# A Nanobody Against a Mycobacterial DUF2694 Family Protein, Change by Change

Target, a DUF2694 family protein from Mycobacteriaceae (possibly one domain of it): MTEAHRAVHPSGTILWQSGRGGLMEAMQVTEGAFTQFADAEELAEAIQLTADVSFLKAAMQVRAELLSGHTPPSSKMATRDDLAEAERKLRNHGRSN

Starting nanobody, with both chains numbered sequentially as shown: QVQLQESGGGLVQPGGSLRLSCAASGSTFGIVLMGWYRQAPGKQRELVAAITINGSTSYADSVKGRFTISRDNAKNTVYLQMNSLKPEDTAVYYCTAIDLSRRRLYWGQGTQVTVSS

Modelled complex:
Amino acid sequence: MTEAHRAVHPSGTILWQSGRGGLMEAMQVTEGAFTQFADAEELAEAIQLTADVSFLKAAMQVRAELLSGHTPPSSKMATRDDLAEAERKLRNHGRSN
Amino acid sequence: QVQLQESGGGLVQPGGSLRLSCAASGSTFGIVLMGWYRQAPGKQRELVAAITINGSTSYADSVKGRFTISRDNAKNTVYLQMNSLKPEDTAVYYCTAIDLSRRRLYWGQGTQVTVSS
């Protein structure tokens, strides 16, 4: 069964998948990413933003498990608002180029 | 921090070959992509080849079939085998690495490749 912790850059050229706990399970950077983000700094940012969303999705699964087990999440733990902001940044990155 | 050291550049005749090396040292656990960019005088820097931590490779159209990127994970070293070199391959070749744990892009100092009769 495929985990739900996958993120794809709006360009379609970068994919990141995280497992439970946030460790990278898969990464794909297609040839098109290098033409889409010819500036190396922009390519690095595109990868970082995609990985951030994938990681935060994995964090939301852990948060949900803690709540269902009646263990309150730490106040330092990421929230759904953090995920929403990361998704906004990733979405806007595809449009700023 | 990560340091990148290139080697293997030089002067070569058209049709010749060179092998570039880029060794990464320091705290390299966050590196997810290494690659090569090049810049000829008066031109913009362009991608040559890249390789990800899971082994996926990509090449600029101008070098496909002639250049091969590979990585030795045990040595944190990336290689660029350049065959069938042409005068238009003349440039400074820069190694780069993307480190997600530090949110940093690292560059080497560059190595000159000159293809001339």

The structures and binding effects described here are all model predictions, not measurements, and experiments might show something different.

## CDR3 beside A40, E41 and A44

The first candidate made two changes in CDR3, I98→T and L105→P. Predicted affinity held about level, so the starting design remained the running best. There, the binder's I98 had lain against the target's A44, and L105 against the target's A40 and E41. T98 kept its contact and P105 added A44, but the binder's L100 lost I47 and Q48. These shifts may roughly have cancelled out.

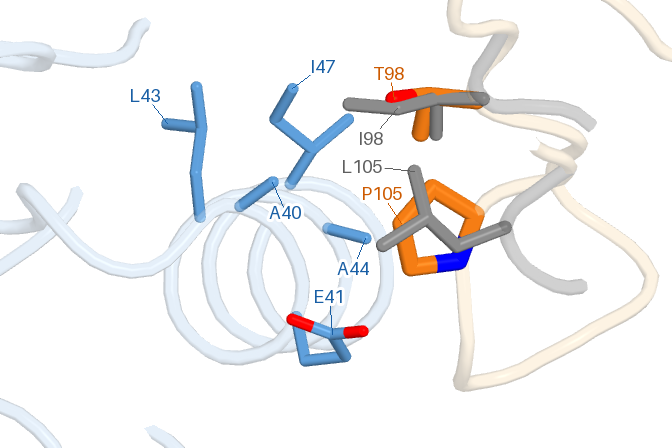
I98→T and L105→P near the target's A40, E41, L43, A44 and I47, with old side chains in gray, new ones in orange and target residues in blue. Dashes in these pictures mark polar contacts in a single prediction; the text follows the consensus of the predictions, so the two can differ.

The second candidate paired N54→I in CDR2 with R103→L in CDR3. The result was a plain predicted loss, and the running best stood. N54 had only grazed the target's M27, while R103 had rested on Q48 and formed a salt bridge with D52. The model could not place either new side chain reliably. Leucine carries no charge, so losing the salt bridge may be part of the cause.

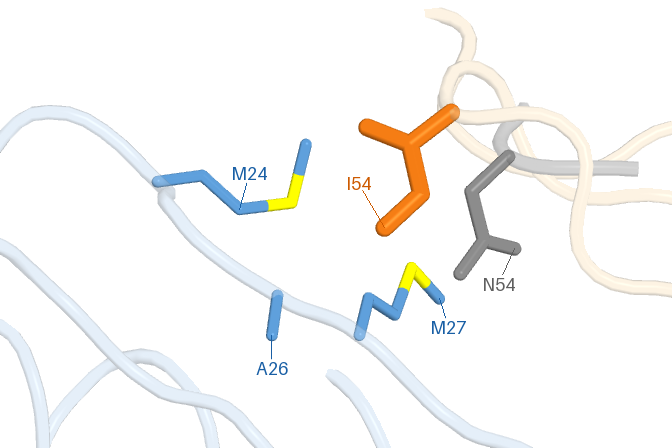
N54→I near the target's M24, A26 and M27.

The third candidate carried a single change, L105→I. It plainly underperformed the running best in silico and was set aside. I105 still touched the target's A40 and E41 and even reached A44, so the contacts do not explain the loss.

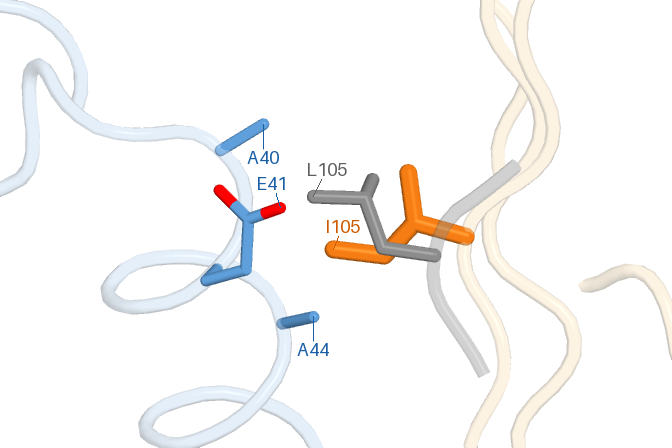
L105→I near the target's A40, E41 and A44.

The next candidate combined N54→I with L105→F. Predicted affinity fell plainly, leaving the running best as it was. L105 had sat against A40 and E41, but neither new side chain received a dependable position. Phenylalanine's extra bulk may fit poorly at 105, though N54→I could equally share the blame.

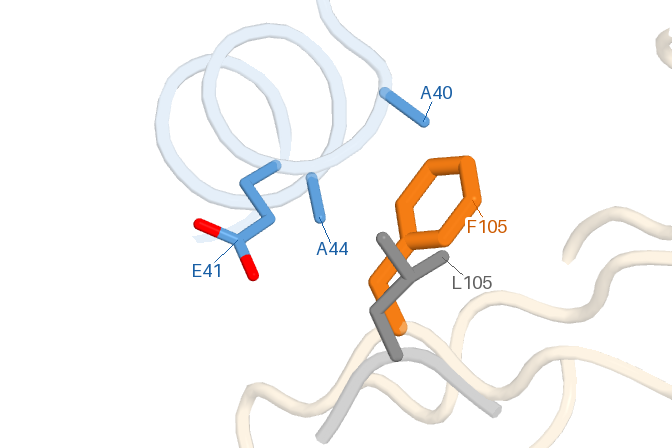
L105→F, laid onto the earlier design's pose, near the target's A40, E41 and A44.

Another single change followed at the same position, L105→V. This candidate plainly outperformed the running best in silico and replaced it, so V105 was carried forward. V105 kept the contacts with A40 and E41, and the backbone of the binder's Y59, in CDR2, gained a hydrogen bond to E31. Valine is smaller than leucine, which may suit this spot beside a small alanine.

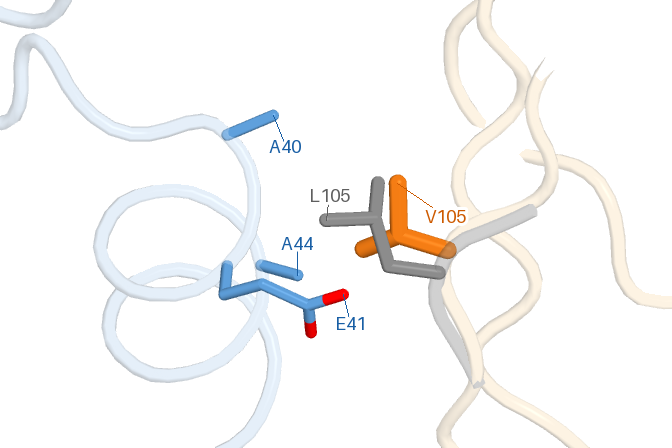
L105→V near the target's A40, E41 and A44.

The candidate after that joined I53→N in CDR2 to V105→L, which put the starting residue back at 105. A large predicted loss followed, and V105 stayed in the running best. I53 had lightly touched the target's M24 and M27; now neither changed residue could be placed with confidence. Leucine at 105 had earlier cost less than this, so the polar asparagine probably contributed beside those methionines.

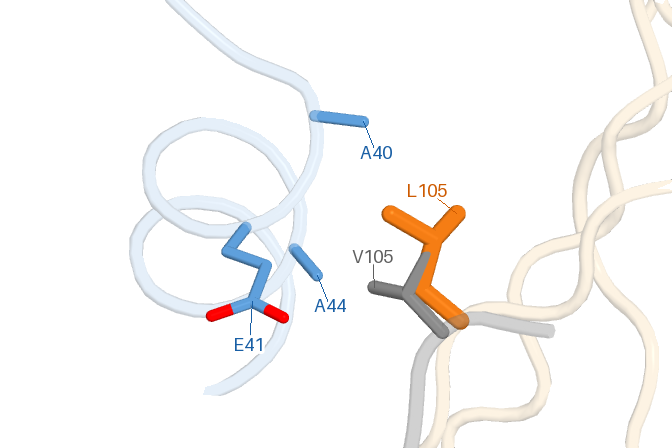
V105→L near the target's A40, E41 and A44.

## CDR1 and CDR2 around V29 and F34

Attention moved to L33→I in CDR1, together with S56→Y in CDR2. The candidate came out plainly worse in predicted affinity, and the running best was kept. L33 had packed against the target's F34, whereas I33 touched V29 instead. S56 had made no steady contact; Y56 reached V29 and T30. The backbone hydrogen bond from Y59 to E31 disappeared, which may have outweighed the new contacts.

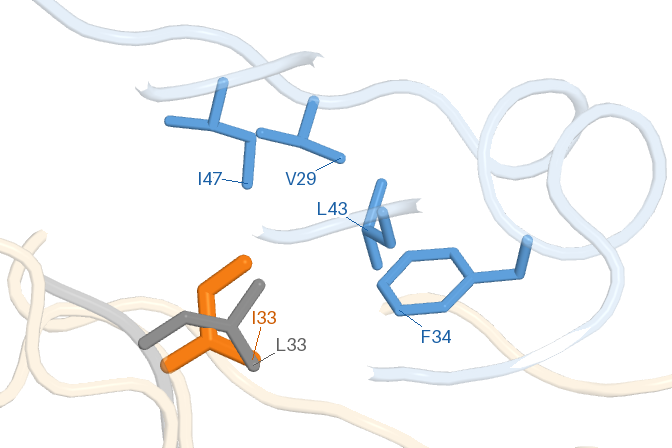
L33→I near the target's V29, F34, L43 and I47.

The following candidate changed L33→V in CDR1 and T52→F in CDR2. Its predicted affinity fell by a large margin, so neither change was kept. L33 had rested on F34, and T52 on M27 and V29, but the model offered no trustworthy pose for their replacements. Phenylalanine is much larger than threonine and may not fit at 52, although the pair leaves this unresolved.

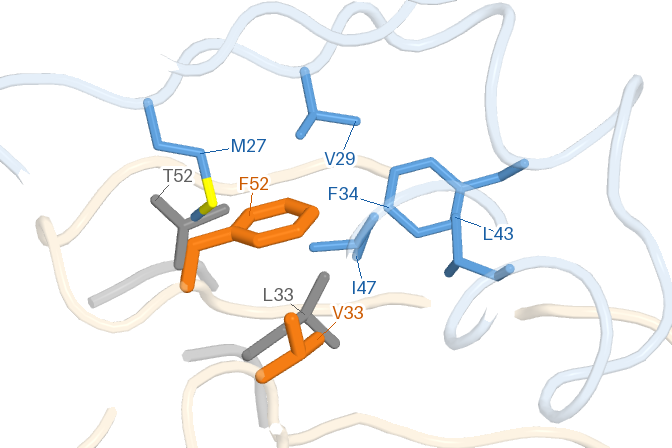
L33→V and T52→F near the target's M27, V29, F34, L43 and I47.

## CDR3 along W16, Q48 and D52

One candidate brought together Y59→N in CDR2 and L100→I in CDR3. It gave a plain predicted gain and became the running best, with both changes carried forward. Y59's backbone hydrogen bond to E31 gave way to a slight touch from N59. I100 kept W16 and Q48, let go of I47, and formed a backbone hydrogen bond to Q48. That new bond may have made up for the lost one, but the two changes were not separated.

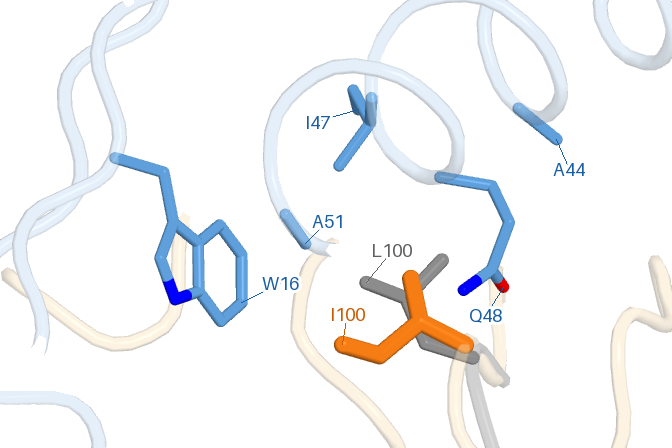
L100→I near the target's W16, A44, I47, Q48 and A51.

Methionine then entered twice, as I53→M in CDR2 and I100→M in CDR3. The candidate underperformed by a large margin in silico, and the running best held its place. M53 kept I53's contact with M24. M100 touched W16, I47 and Q48 but lost the backbone hydrogen bond to Q48. Elsewhere, the binder's Y37 met D39, and the side chains of Y37 and S58 formed hydrogen bonds to the backbones of A40 and V29. The contacts do not account for so large a loss.

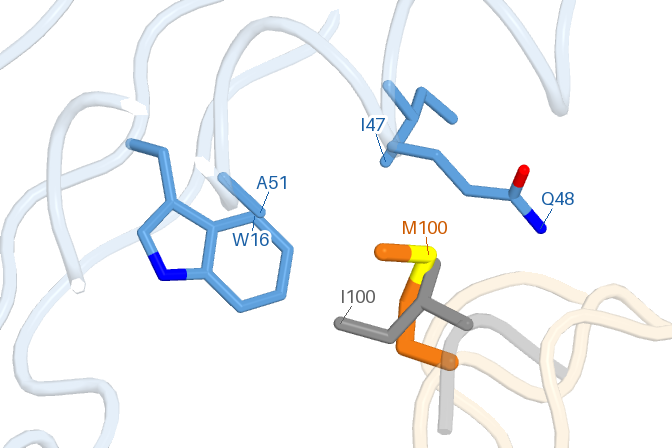
I100→M near the target's W16, I47, Q48 and A51.

The next pair was S58→A in CDR2 and R103→W in CDR3. Predicted affinity dropped plainly, so the running best went unchanged. A58 retained S58's contacts with E31 and F34. W103 still lay against Q48, but the salt bridge to D52 was gone. Tryptophan has no charge to offer that aspartate, which may explain the loss.

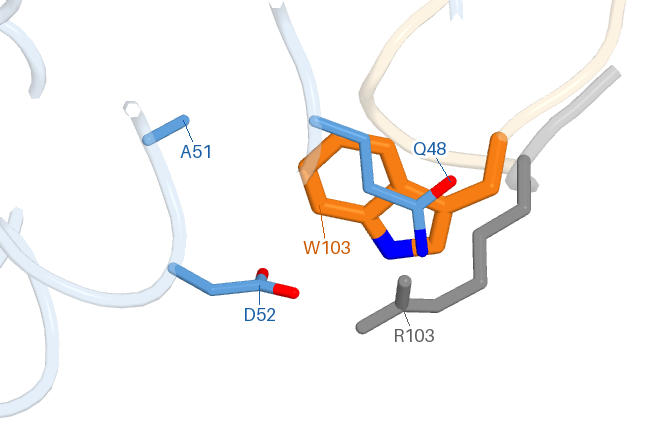
R103→W near the target's Q48, A51 and D52.

CDR3 then took both I98→Q and R103→I. The outcome was a large predicted loss, and the earlier residues stayed. I98 had contacted L43 and A44, and R103 had held Q48 and D52; neither replacement could be positioned reliably. As isoleucine is uncharged, the missing salt bridge with D52 is again a likely contributor.

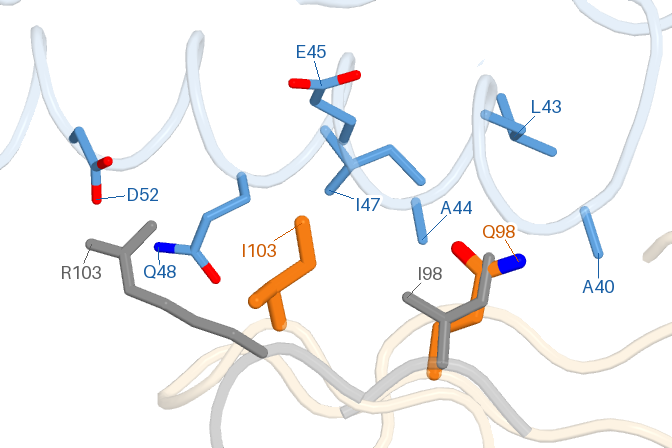
I98→Q and R103→I near the target's A40, L43, A44, E45, I47, Q48 and D52.

## CDR2 and its neighbors at the helix

Two CDR2 changes came next, T52→S and S58→N. The candidate plainly trailed the running best in predicted affinity and was not adopted. S52 lost T52's steady contact with M27 and V29, while N58 kept E31 and F34. The binder's I100 gained I47 and A51, but this did not compensate. Serine lacks threonine's methyl group, which may have weakened the nonpolar contact at 52.

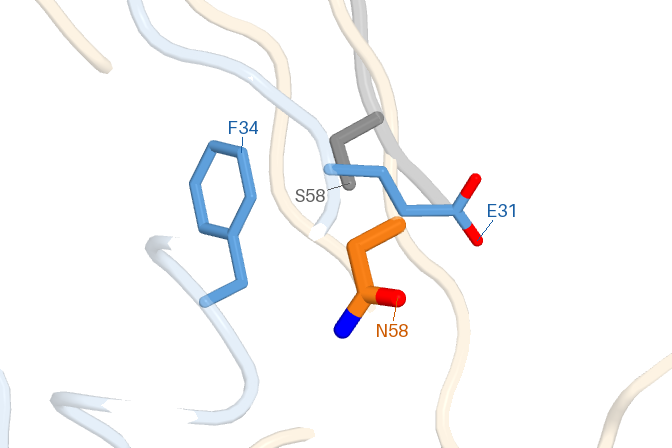
S58→N near the target's E31 and F34.

A50→Y in CDR2 was then paired with I100→S in CDR3. Predicted affinity fell sharply, and the running best remained. Y50 kept A50's contact with F34, added V29, and used its side chain for hydrogen bonds to the backbones of V29 and T30. S100 kept W16 but lost Q48, including the backbone hydrogen bond. Serine's small, polar side chain may be a poor substitute for isoleucine here.

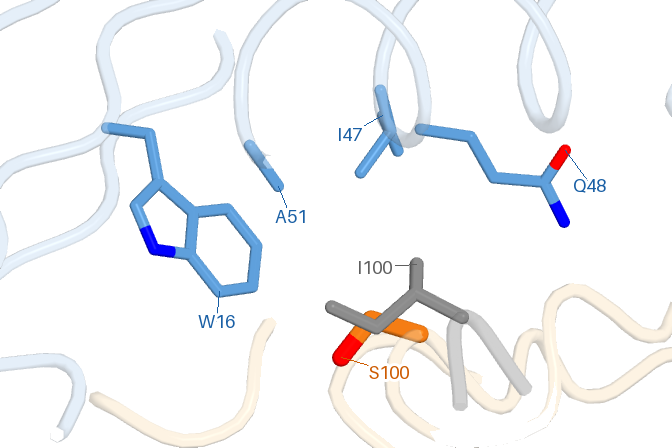
I100→S near the target's W16, I47, Q48 and A51.

Another candidate joined L33→N in CDR1 to I100→Y in CDR3. This too was a large predicted loss, with nothing carried forward. L33 had packed on F34, and I100 on W16 and Q48, yet the model settled on no dependable pose for either new residue. Asparagine's polarity may suit F34 poorly, but tyrosine's share is unknown.

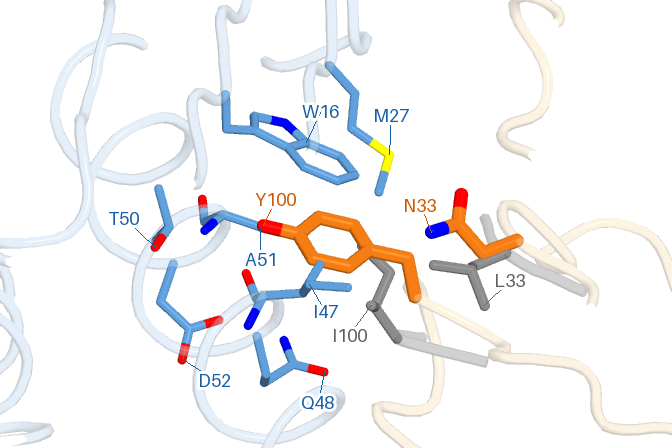
L33→N and I100→Y, laid onto the earlier design's pose, near the target's W16, M27, I47, Q48, T50, A51 and D52.

L33→M in CDR1 was next combined with I98→V in CDR3. In silico, the candidate fell far behind the running best, which stayed in place. M33 left F34 for L43 and I47, V98 kept A44 but lost L43, and the binder's S58 lost E31. Valine's shorter side chain may explain the missing L43 contact.

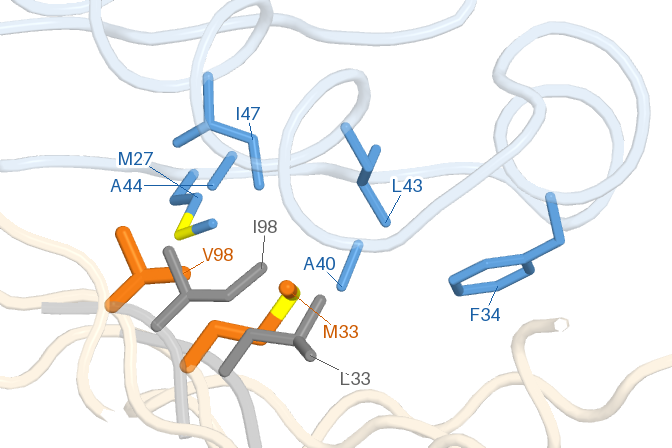
L33→M and I98→V near the target's M27, F34, A40, L43, A44 and I47.

The next candidate returned to L33→I, now alongside T57→G in CDR2. Predicted affinity was about the same, so the running best was retained. I33 kept F34 and added V29 and I47, while T57's faint touch on E31 vanished. Y37's side chain gained hydrogen bonds to the backbones of A38 and A40, and I100 gained I47, but I53 lost M24. Gains and losses may have balanced.

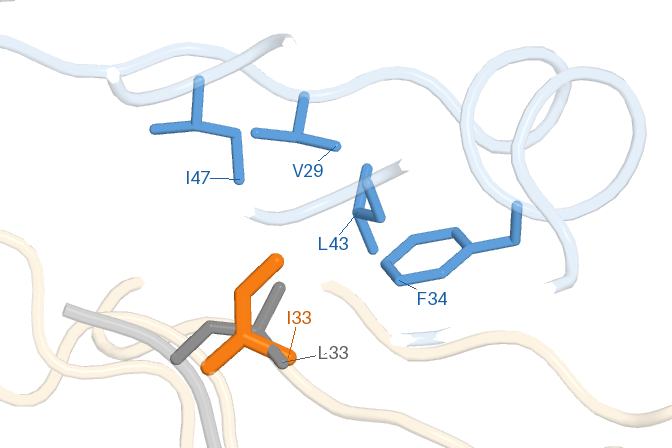
L33→I near the target's V29, F34, L43 and I47.

L33→G in CDR1 and A50→P in CDR2 followed. The pair brought a large predicted loss and was dropped. Both original residues had packed against F34, and neither replacement could be placed with confidence. Glycine has almost no side chain to cover that aromatic ring, a possible part of the cause.

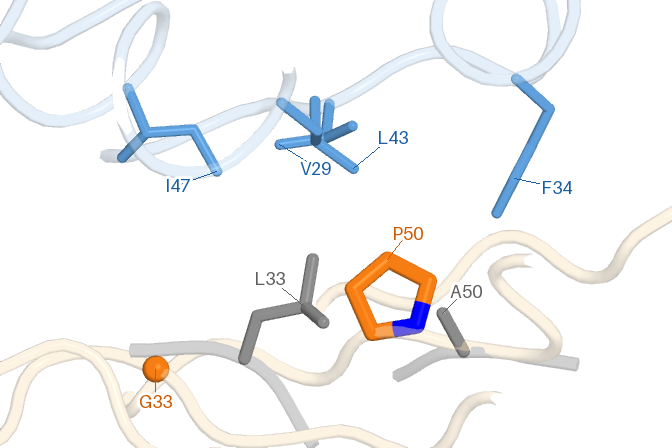
L33→G and A50→P near the target's V29, F34, L43 and I47.

Next came T52→V and N59→Y, both in CDR2, the second putting back the starting tyrosine. The candidate plainly outperformed the running best in silico, and both changes were carried forward. V52 kept M27 and V29, Y59 regained its backbone hydrogen bond to E31, and I53 added M27. Valine is less polar than threonine, which may suit M27 and V29, though the pair does not isolate its effect.

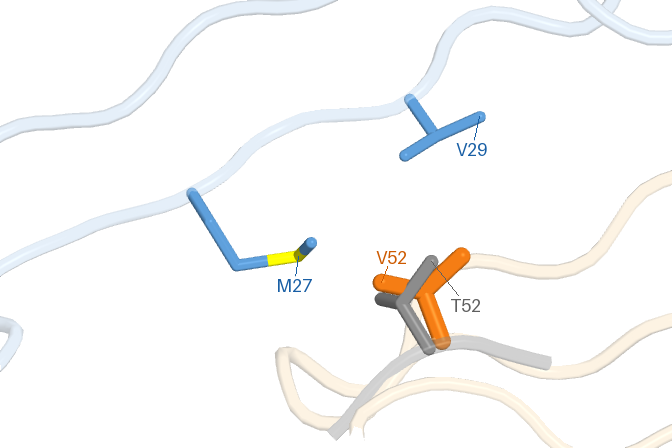
T52→V near the target's M27 and V29.

This last candidate was the best overall, with a large predicted gain over the start. It differs from the starting design by T52→V, L100→I and L105→V.

Final nanobody: QVQLQESGGGLVQPGGSLRLSCAASGSTFGIVLMGWYRQAPGKQRELVAAIVINGSTSYADSVKGRFTISRDNAKNTVYLQMNSLKPEDTAVYYCTAIDISRRRVYWGQGTQVTVSS

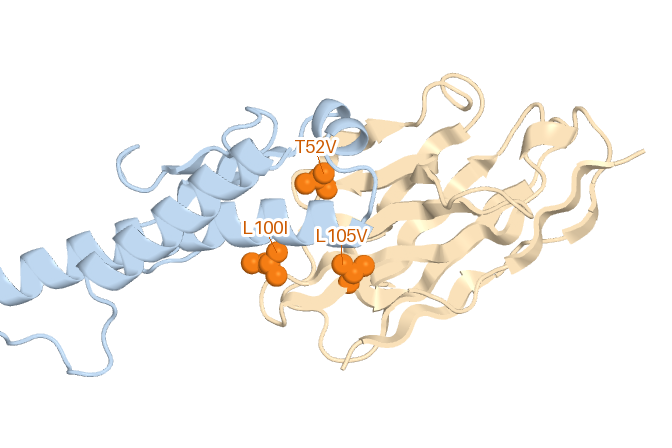
The whole final complex, with the target in pale blue, the binder in pale orange and the side chains that differ from the start as orange spheres.

## What this target wants from a binder

The predictions favor a largely nonpolar surface against the target's W16, M27, V29, F34, A40 and A44, anchored by a few polar contacts at its edges.

Position 105 gives the clearest lesson, because two changes there were tested alone: valine was favored over leucine, and isoleucine was not, despite its added contact. At 100, isoleucine is the best choice so far, meeting W16 and Q48. Methionine, serine and tyrosine all appeared in much weaker pairs.

At 33, a leucine facing F34 is the safest option. Isoleucine was level in one pair and worse in another, while valine, asparagine, methionine and glycine all came with large losses. At 52, a compact nonpolar valine looks suitable for M27 and V29; serine and phenylalanine sat in losing pairs. Small A50 and nonpolar I53 are also worth keeping, though their replacements were never tested alone.

R103 should keep its positive charge for D52. Leucine, tryptophan and isoleucine all gave it up, and every pair containing them lost, though none isolates the effect. K64 offers a similar salt bridge to E31 but was never varied. I98 is less settled: threonine was tolerated in one pair, while glutamine and valine accompanied large losses.

The predictions advise against polar residues at 33 or 53, bulk at 52, and uncharged residues at 103. They also warn against judging a change by its contacts alone, since several candidates gained contacts and still lost predicted affinity.